# Mutating a nanobody against an ester cyclase

The nanobody studied here covers a patch of loops and helices on an ester cyclase from Pseudomonadota. The patch mixes leucines, prolines and aromatic rings with a glutamine and several acidic side chains.

Target sequence: MSQPGNATANSHRALIQQAFALQNAHEADALAALHAPDSVFQDIPLQAFPNGHEEMKTLWRDTWASLSNFTMDPDFIIADETGGAASFTMSGTHTGDFPGYPATGNTFSLKGASVIRIVDGKIVEWIDYWSTGDLEQQLQAR

Starting binder: EVQLVESGGGVVQPGGSLRLSCVASRINFKNYVMAWYRQTPGNQRDWLATIMPDGSTKYADSVKGRFTVSRDNAKNTVYLQMNSLRPEDTALYYCRDIYFGYWGQGTLVTVSS

Backbone model:
Amino acid sequence: MSQPGNATANSHRALIQQAFALQNAHEADALAALHAPDSVFQDIPLQAFPNGHEEMKTLWRDTWASLSNFTMDPDFIIADETGGAASFTMSGTHTGDFPGYPATGNTFSLKGASVIRIVDGKIVEWIDYWSTGDLEQQLQAR
Amino acid sequence: EVQLVESGGGVVQPGGSLRLSCVASRINFKNYVMAWYRQTPGNQRDWLATIMPDGSTKYADSVKGRFTVSRDNAKNTVYLQMNSLRPEDTALYYCRDIYFGYWGQGTLVTVSS
């Protein structure tokens, strides 16, 4: 029998699952609403460090526009009282120009991880880690 | 509101050099990925060069070895040093905050004898 998580940890896991679901539904406004107004979102490999909700939504919408059927599918989520972490597989088709990457038409599928902090039921920090080398290799491999 | 202002364009002979500047009115400029694009009439804007917060750079094949991008974070400025200019480099040159879609108004470079 698994040890029961506390109610806060379970609610944090559910929030993280909801965030991935909204990301995969490409719902920028709803996803931003899960974040605190001063939340920090970072994509470390891209060095994309949006300032505030409007820049976060711009980054997400531009990613979805450049990468057809873009998804980040979590395969493992853990959470505690302070937040959580997830591993995921992200995939899509490179049909639009992404900054520094003229469109190739190639598909990709690669592993990554997110580290999340949650305060008062809102995401205050969401940081993504993955490999630009893996992406570049797949986008150039036809 | 983010504003990007390019300058340094002008008329230069083939084989000449020119340095473009882009000044950003942007809090935390050092954290943003900046890029240069160019556009000729009737065409899409072509990506030329990118400079990351950590200083790393990437170049389009058409300009690699001739153009150098750099930044001065204290001045909120990104530069494009253009050497060995050719007539086909004639274009309106733009800087961009690459992930968030902000564009400058451009600075014109004309390469002609």

Numbering is sequential along each chain and follows no antibody scheme. The binder's three variable loops share the surface: CDR1 meets target Q47, F49 and E55, CDR2 meets target Q47 and E136, and CDR3 spreads over a region that includes target L46, F49, L59 and P99.

All structures and effects on binding are computed predictions, and none has been measured. Each variant is made from the best design so far, called the parent, and compared with it. Mutations always refer to the binder.

## 1. Does P53Y with S56V help, hurt or make no difference?

It hurts predicted binding. In the parent's CDR2, P53 rests against target Q47, which binder S56 only grazes. The variant has no reliable pose, so contacts cannot show which mutation is responsible. The starting design remains the parent.

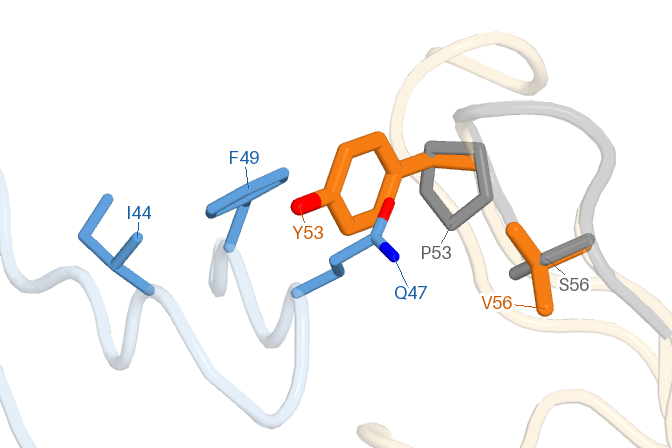
P53Y and S56V are overlaid on the parent's pose, with old side chains gray, new ones orange, and target I44, Q47 and F49 blue. These views use one predicted model apiece and draw its polar contacts as dashes; a bond that most other predictions lack is treated as absent in the text.

## 2. How does Y32R with F100L look for binding?

Unremarkable, with predicted binding about unchanged. In CDR1, R32 replaces the tyrosine's hydrogen bond to target E55 with a salt bridge, while binder R26 loses its own bridge to that glutamate. In CDR3, F100 touches target F49, P50, E55, T58 and L59, but leucine keeps only E55. Binder W47 gains contact with target P102. Gains and losses may cancel, and the parent stays.

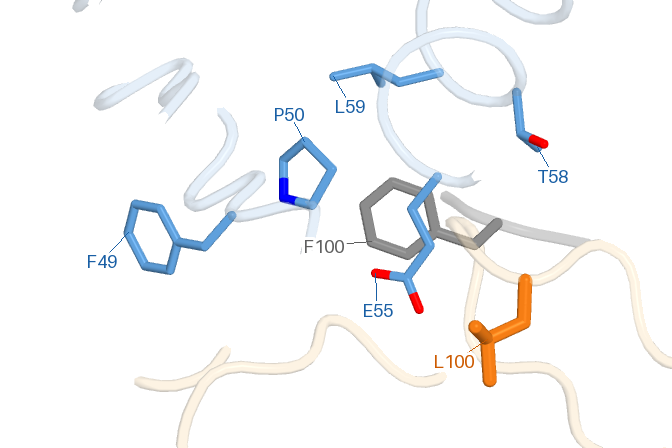
F100L is shown beside target F49, P50, E55, T58 and L59.

## 3. Is this binder improved by P53L with Y99L?

It appears not; predicted binding worsens greatly, and both mutations are dropped. The parent's Y99, in CDR3, hydrogen-bonds to the backbone of target L46 and lies against target L46, A48, L59 and P99. Leucine lacks both ring and hydroxyl, which may matter, but position 53 also changes and the variant cannot be placed with confidence.

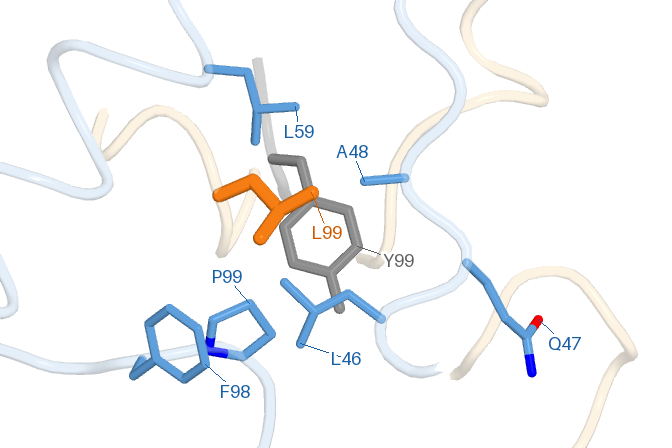
Y99L is shown among target L46, A48, L59 and P99.

## 4. How would you rate F100M: helpful, harmful or neutral?

Very harmful in the prediction, so F100 stays. This mutation alone leaves no dependable pose. Flexible methionine may fit poorly where the flat ring meets target F49, P50 and L59. Leucine is tolerated alongside Y32R, however, so a ring is not required in every setting.

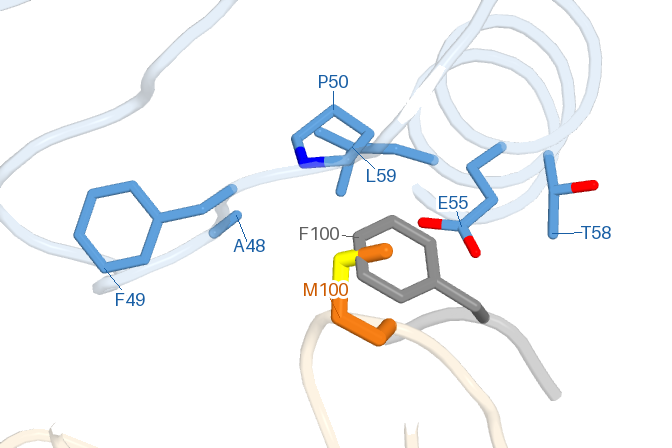
F100M is shown near target F49, P50, E55 and L59.

## 5. What is the outlook for P53V with Y99F?

Promising: modelled binding improves. V53 keeps the proline's contact with target Q47, adds a backbone hydrogen bond to it and reaches target F49. Unlike proline, valine has a backbone NH to donate. F99 loses the hydrogen bond to target L46 and the contact with target P99. Valine seems the likelier source of the gain, though it is not tested alone. Both mutations enter the parent.

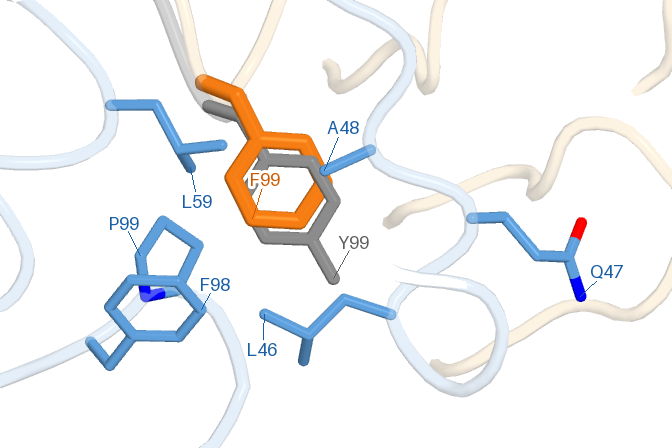
Y99F is shown with target L46, A48, L59 and P99.

## 6. Do S56T and F99Y improve the binder?

It appears so; predicted binding strengthens, and both are carried forward. Restoring tyrosine recovers the hydrogen bond to the backbone of target L46 while preserving the ring's packing. Neither serine nor threonine at binder position 56 contacts the target consistently, so the hydroxyl of Y99 is a plausible but unproven explanation.

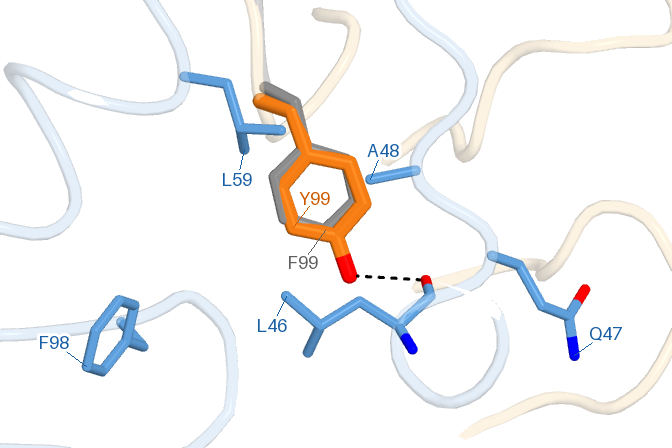
F99Y is shown beside target L46, A48 and L59.

## 7. Is D54Y with Y99K helpful, harmful or neutral?

Harmful, with a large predicted loss. The parent's D54, in CDR2, holds target Q47 through backbone and side-chain hydrogen bonds. A bulky tyrosine could disturb these, while K99 would bring charge to nonpolar target L46 and L59. With no trustworthy pose, both explanations remain conjecture. The parent is kept.

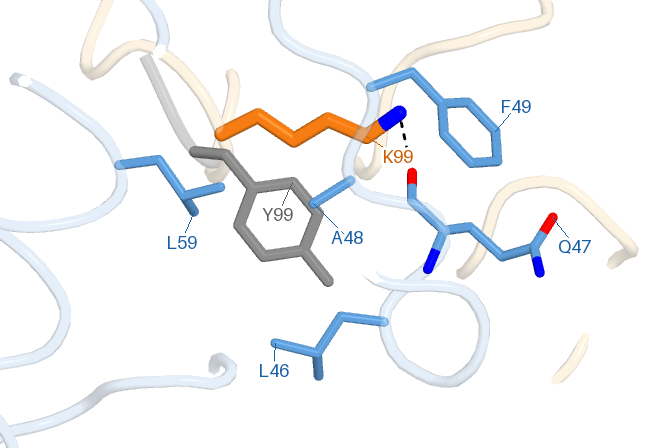
Y99K is shown near target L46, A48, F49 and L59.

## 8. How does binding look with K58R and F100K?

Poor; computed binding deteriorates sharply, and neither mutation is kept. The parent's K58, in CDR2, only brushes target Y101 and E136, whereas its F100 covers a largely nonpolar surface. Putting a charge there seems the more disruptive change, but the variant's placement is too uncertain to tell.

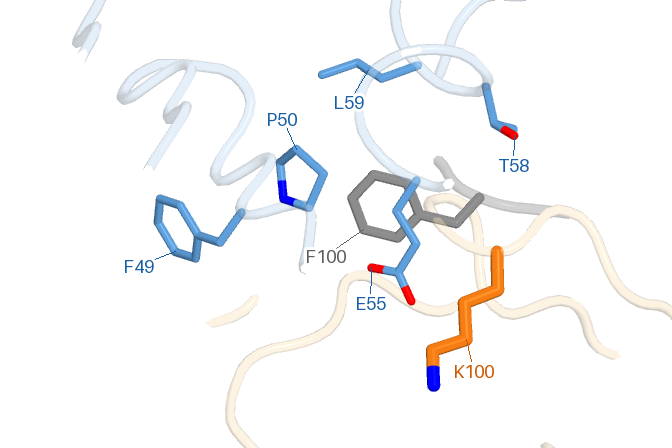
F100K is shown with target F49, P50, E55 and L59.

## 9. Is the binder better with I98H and Y102N?

It appears not; predicted binding hardly changes, and the parent stays. Both positions lie in CDR3. Histidine touches target P99 as isoleucine does. N102 gives up the tyrosine's hydrogen bond and packing with target E55, while binder F100 gains contact with target T58, perhaps offsetting that loss.

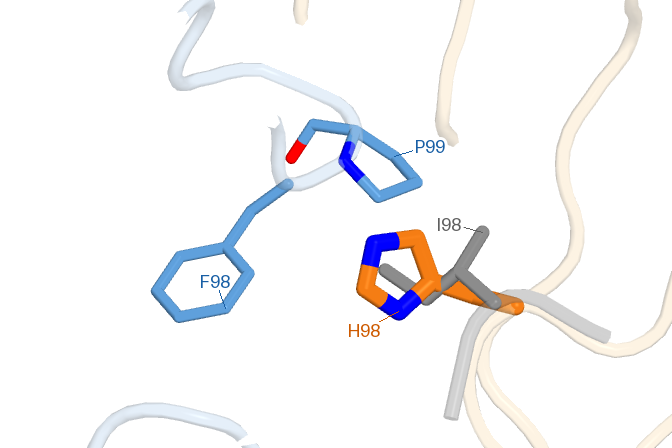
I98H is shown beside target F98 and P99.

## 10. Does Y99N with F100L help, hurt or leave binding alone?

It hurts severely in the prediction, and the pair is discarded. Both neighbouring CDR3 rings disappear, and no convincing pose emerges. Small, polar asparagine probably cannot replace tyrosine against target L46, A48 and L59, and leucine now lacks the Y32R that accompanies it in variant 2.

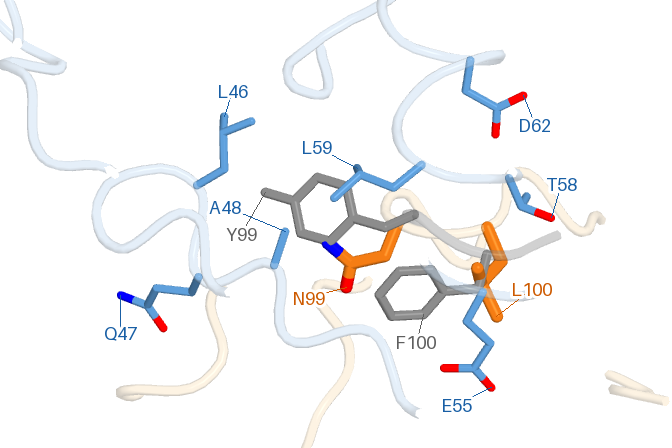
Y99N and F100L are shown among target L46, A48, E55 and L59.

## 11. How does I98L look for binding?

Unremarkable: modelled binding stays about level. Leucine and isoleucine are equally sized nonpolar residues with different branching, and both lean on target P99. The parent retains I98.

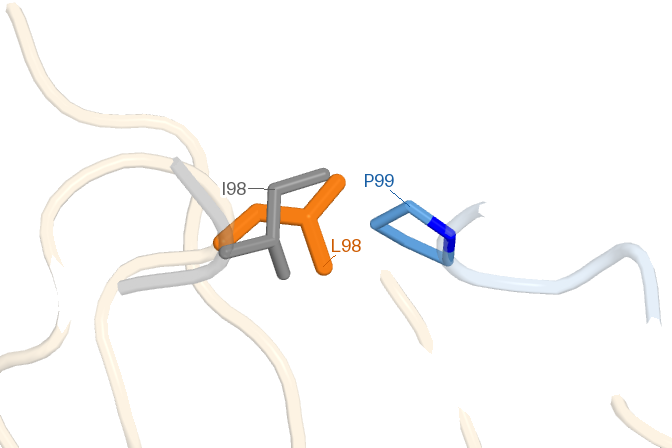
I98L is shown next to target P99.

## 12. Is this binder improved by I98A?

It appears so; predicted binding improves, and this variant becomes the parent. Alanine still reaches target P99, and binder M52 in CDR2 gains contact with target L46. Since histidine and leucine bring no evident benefit here, the smaller side chain may let the binder settle more snugly.

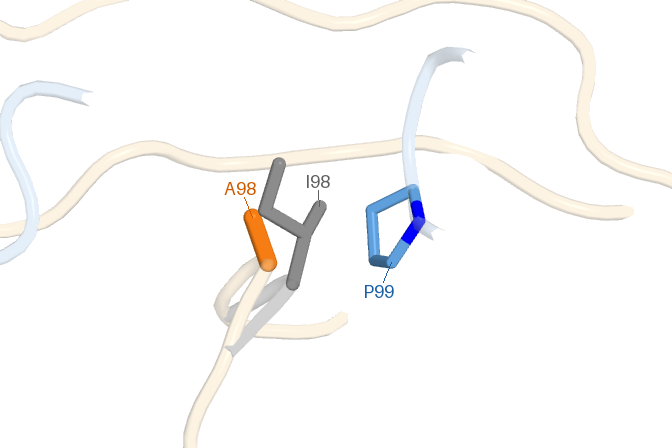
I98A is shown next to target P99.

## 13. How would you rate Y32E with V53F: helpful, harmful or neutral?

Strongly harmful to predicted binding, so the parent stands. F53 preserves valine's contacts with target Q47 and F49. E32, however, loses the tyrosine's hydrogen bond and packing with target E55, and binder F100 loses touch with target L59. Repulsion between the glutamates is plausible, although the bulkier F53 may contribute.

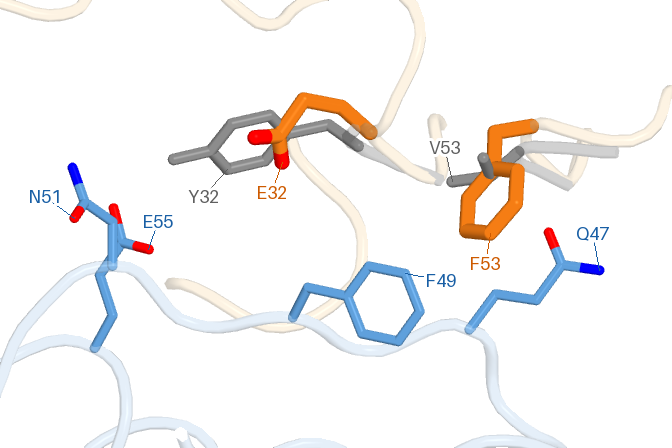
Y32E and V53F are shown with target Q47, F49, N51 and E55.

## 14. What is the outlook for D54R with F100H?

Poor; expected binding falls steeply, and neither is adopted. Arginine puts a long, positive side chain where a short, negative one bonds to target Q47. Histidine offers target F49 and L59 a smaller, more polar ring. Either could be costly, and there is no reliable pose to distinguish them.

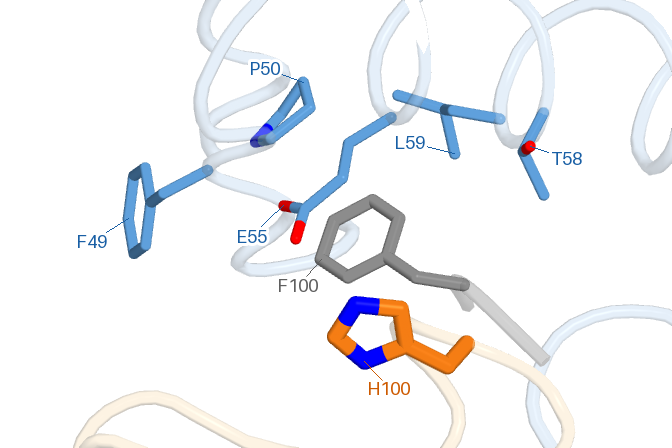
F100H is shown near target F49, P50, E55 and L59.

## 15. Do T50H and D54G make a better binder?

It appears not; modelled binding is far worse, and the parent is unchanged. Glycine removes the side chain that bonds to target Q47 and may loosen CDR2. In the same loop, histidine could crowd target P99 and G100, which T50 only skims. The pose is too uncertain to confirm either idea.

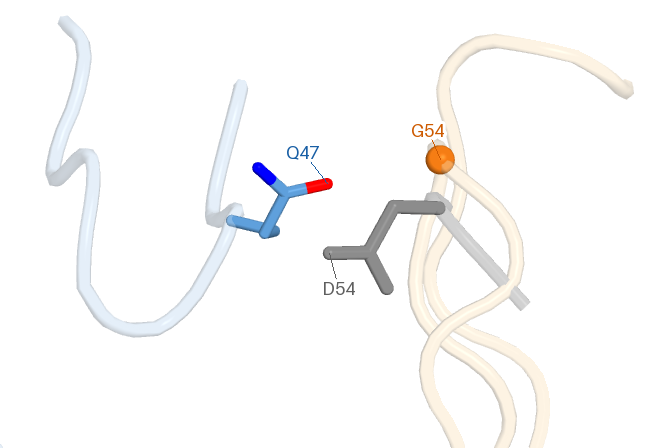
D54G is shown beside target Q47.

## 16. Does Y99F with Y102W help, hurt or make no difference?

It hurts predicted binding greatly, so both tyrosines stay. The new rings keep the old packing, and F99 even adds target P99, but the hydrogen bonds to target L46 and E55 vanish. Variants 5 and 9 each lose one of these bonds without an overall penalty, so the cost may come from losing both or from tryptophan's bulk.

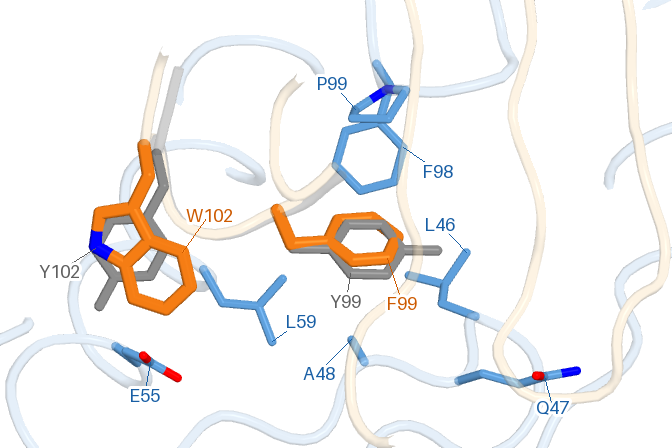
Y99F and Y102W are shown among target L46, E55, L59 and P99.

## 17. How does Y32S look for binding?

Poor; predicted binding deteriorates, and Y32 is retained. Serine has a hydroxyl but makes no lasting target contact. It is probably too short to reach target E55, which both tyrosine and arginine engage from this position.

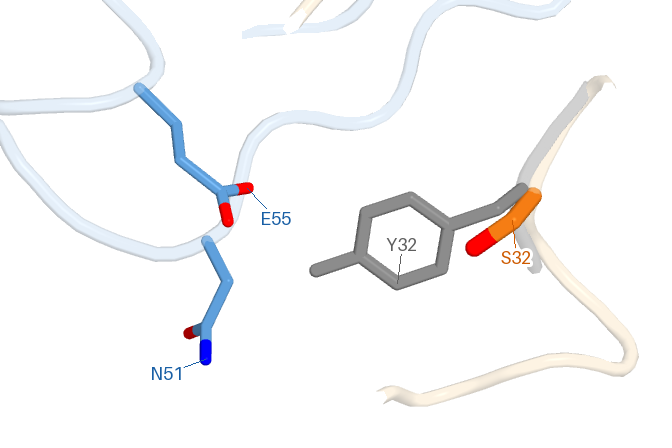
Y32S is shown near target N51 and E55.

## The resulting design

Variant 12 is the best overall, carrying P53V, S56T and I98A relative to the start. Its predicted binding is far better than the starting design's, and its interface is modelled with confidence.

Final binder: EVQLVESGGGVVQPGGSLRLSCVASRINFKNYVMAWYRQTPGNQRDWLATIMVDGTTKYADSVKGRFTVSRDNAKNTVYLQMNSLRPEDTALYYCRDAYFGYWGQGTLVTVSS

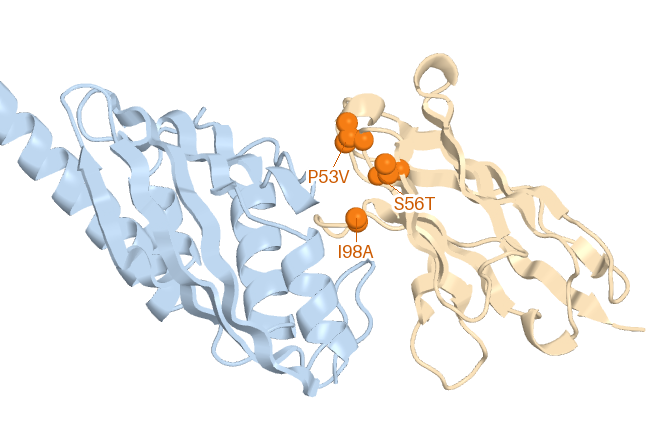
The whole final complex is shown with the target pale blue, the binder pale orange and side chains that differ from the start as orange spheres.

## What this target wants from a binder

The predictions favor two aromatic residues side by side in CDR3. Binder Y99 covers target L46, A48, L59 and F98 and hydrogen-bonds to the L46 backbone, while binder F100 covers target F49, P50, E55 and L59. Beside them, a small alanine at position 98 does best against target P99.

In CDR2, they favor V53 and D54, both hydrogen-bonded to target Q47, with nonpolar M52 packing alongside. Target E55 suits long hydrogen-bond donors, supplied by binder Y32 and Y102, although Y102 appears replaceable in at least one setting. Binder W47 and K58 extend the interface over target G100 to P102, and K58 forms a salt bridge with target E136.

The predictions disfavor methionine at binder position 100 and serine at 32, each tested alone. Paired mutations also argue, less directly, against charged or small polar residues at 99 and 100, an acid at 32, larger side chains at 53, replacing D54, and removing the hydroxyls of Y99 and Y102 together.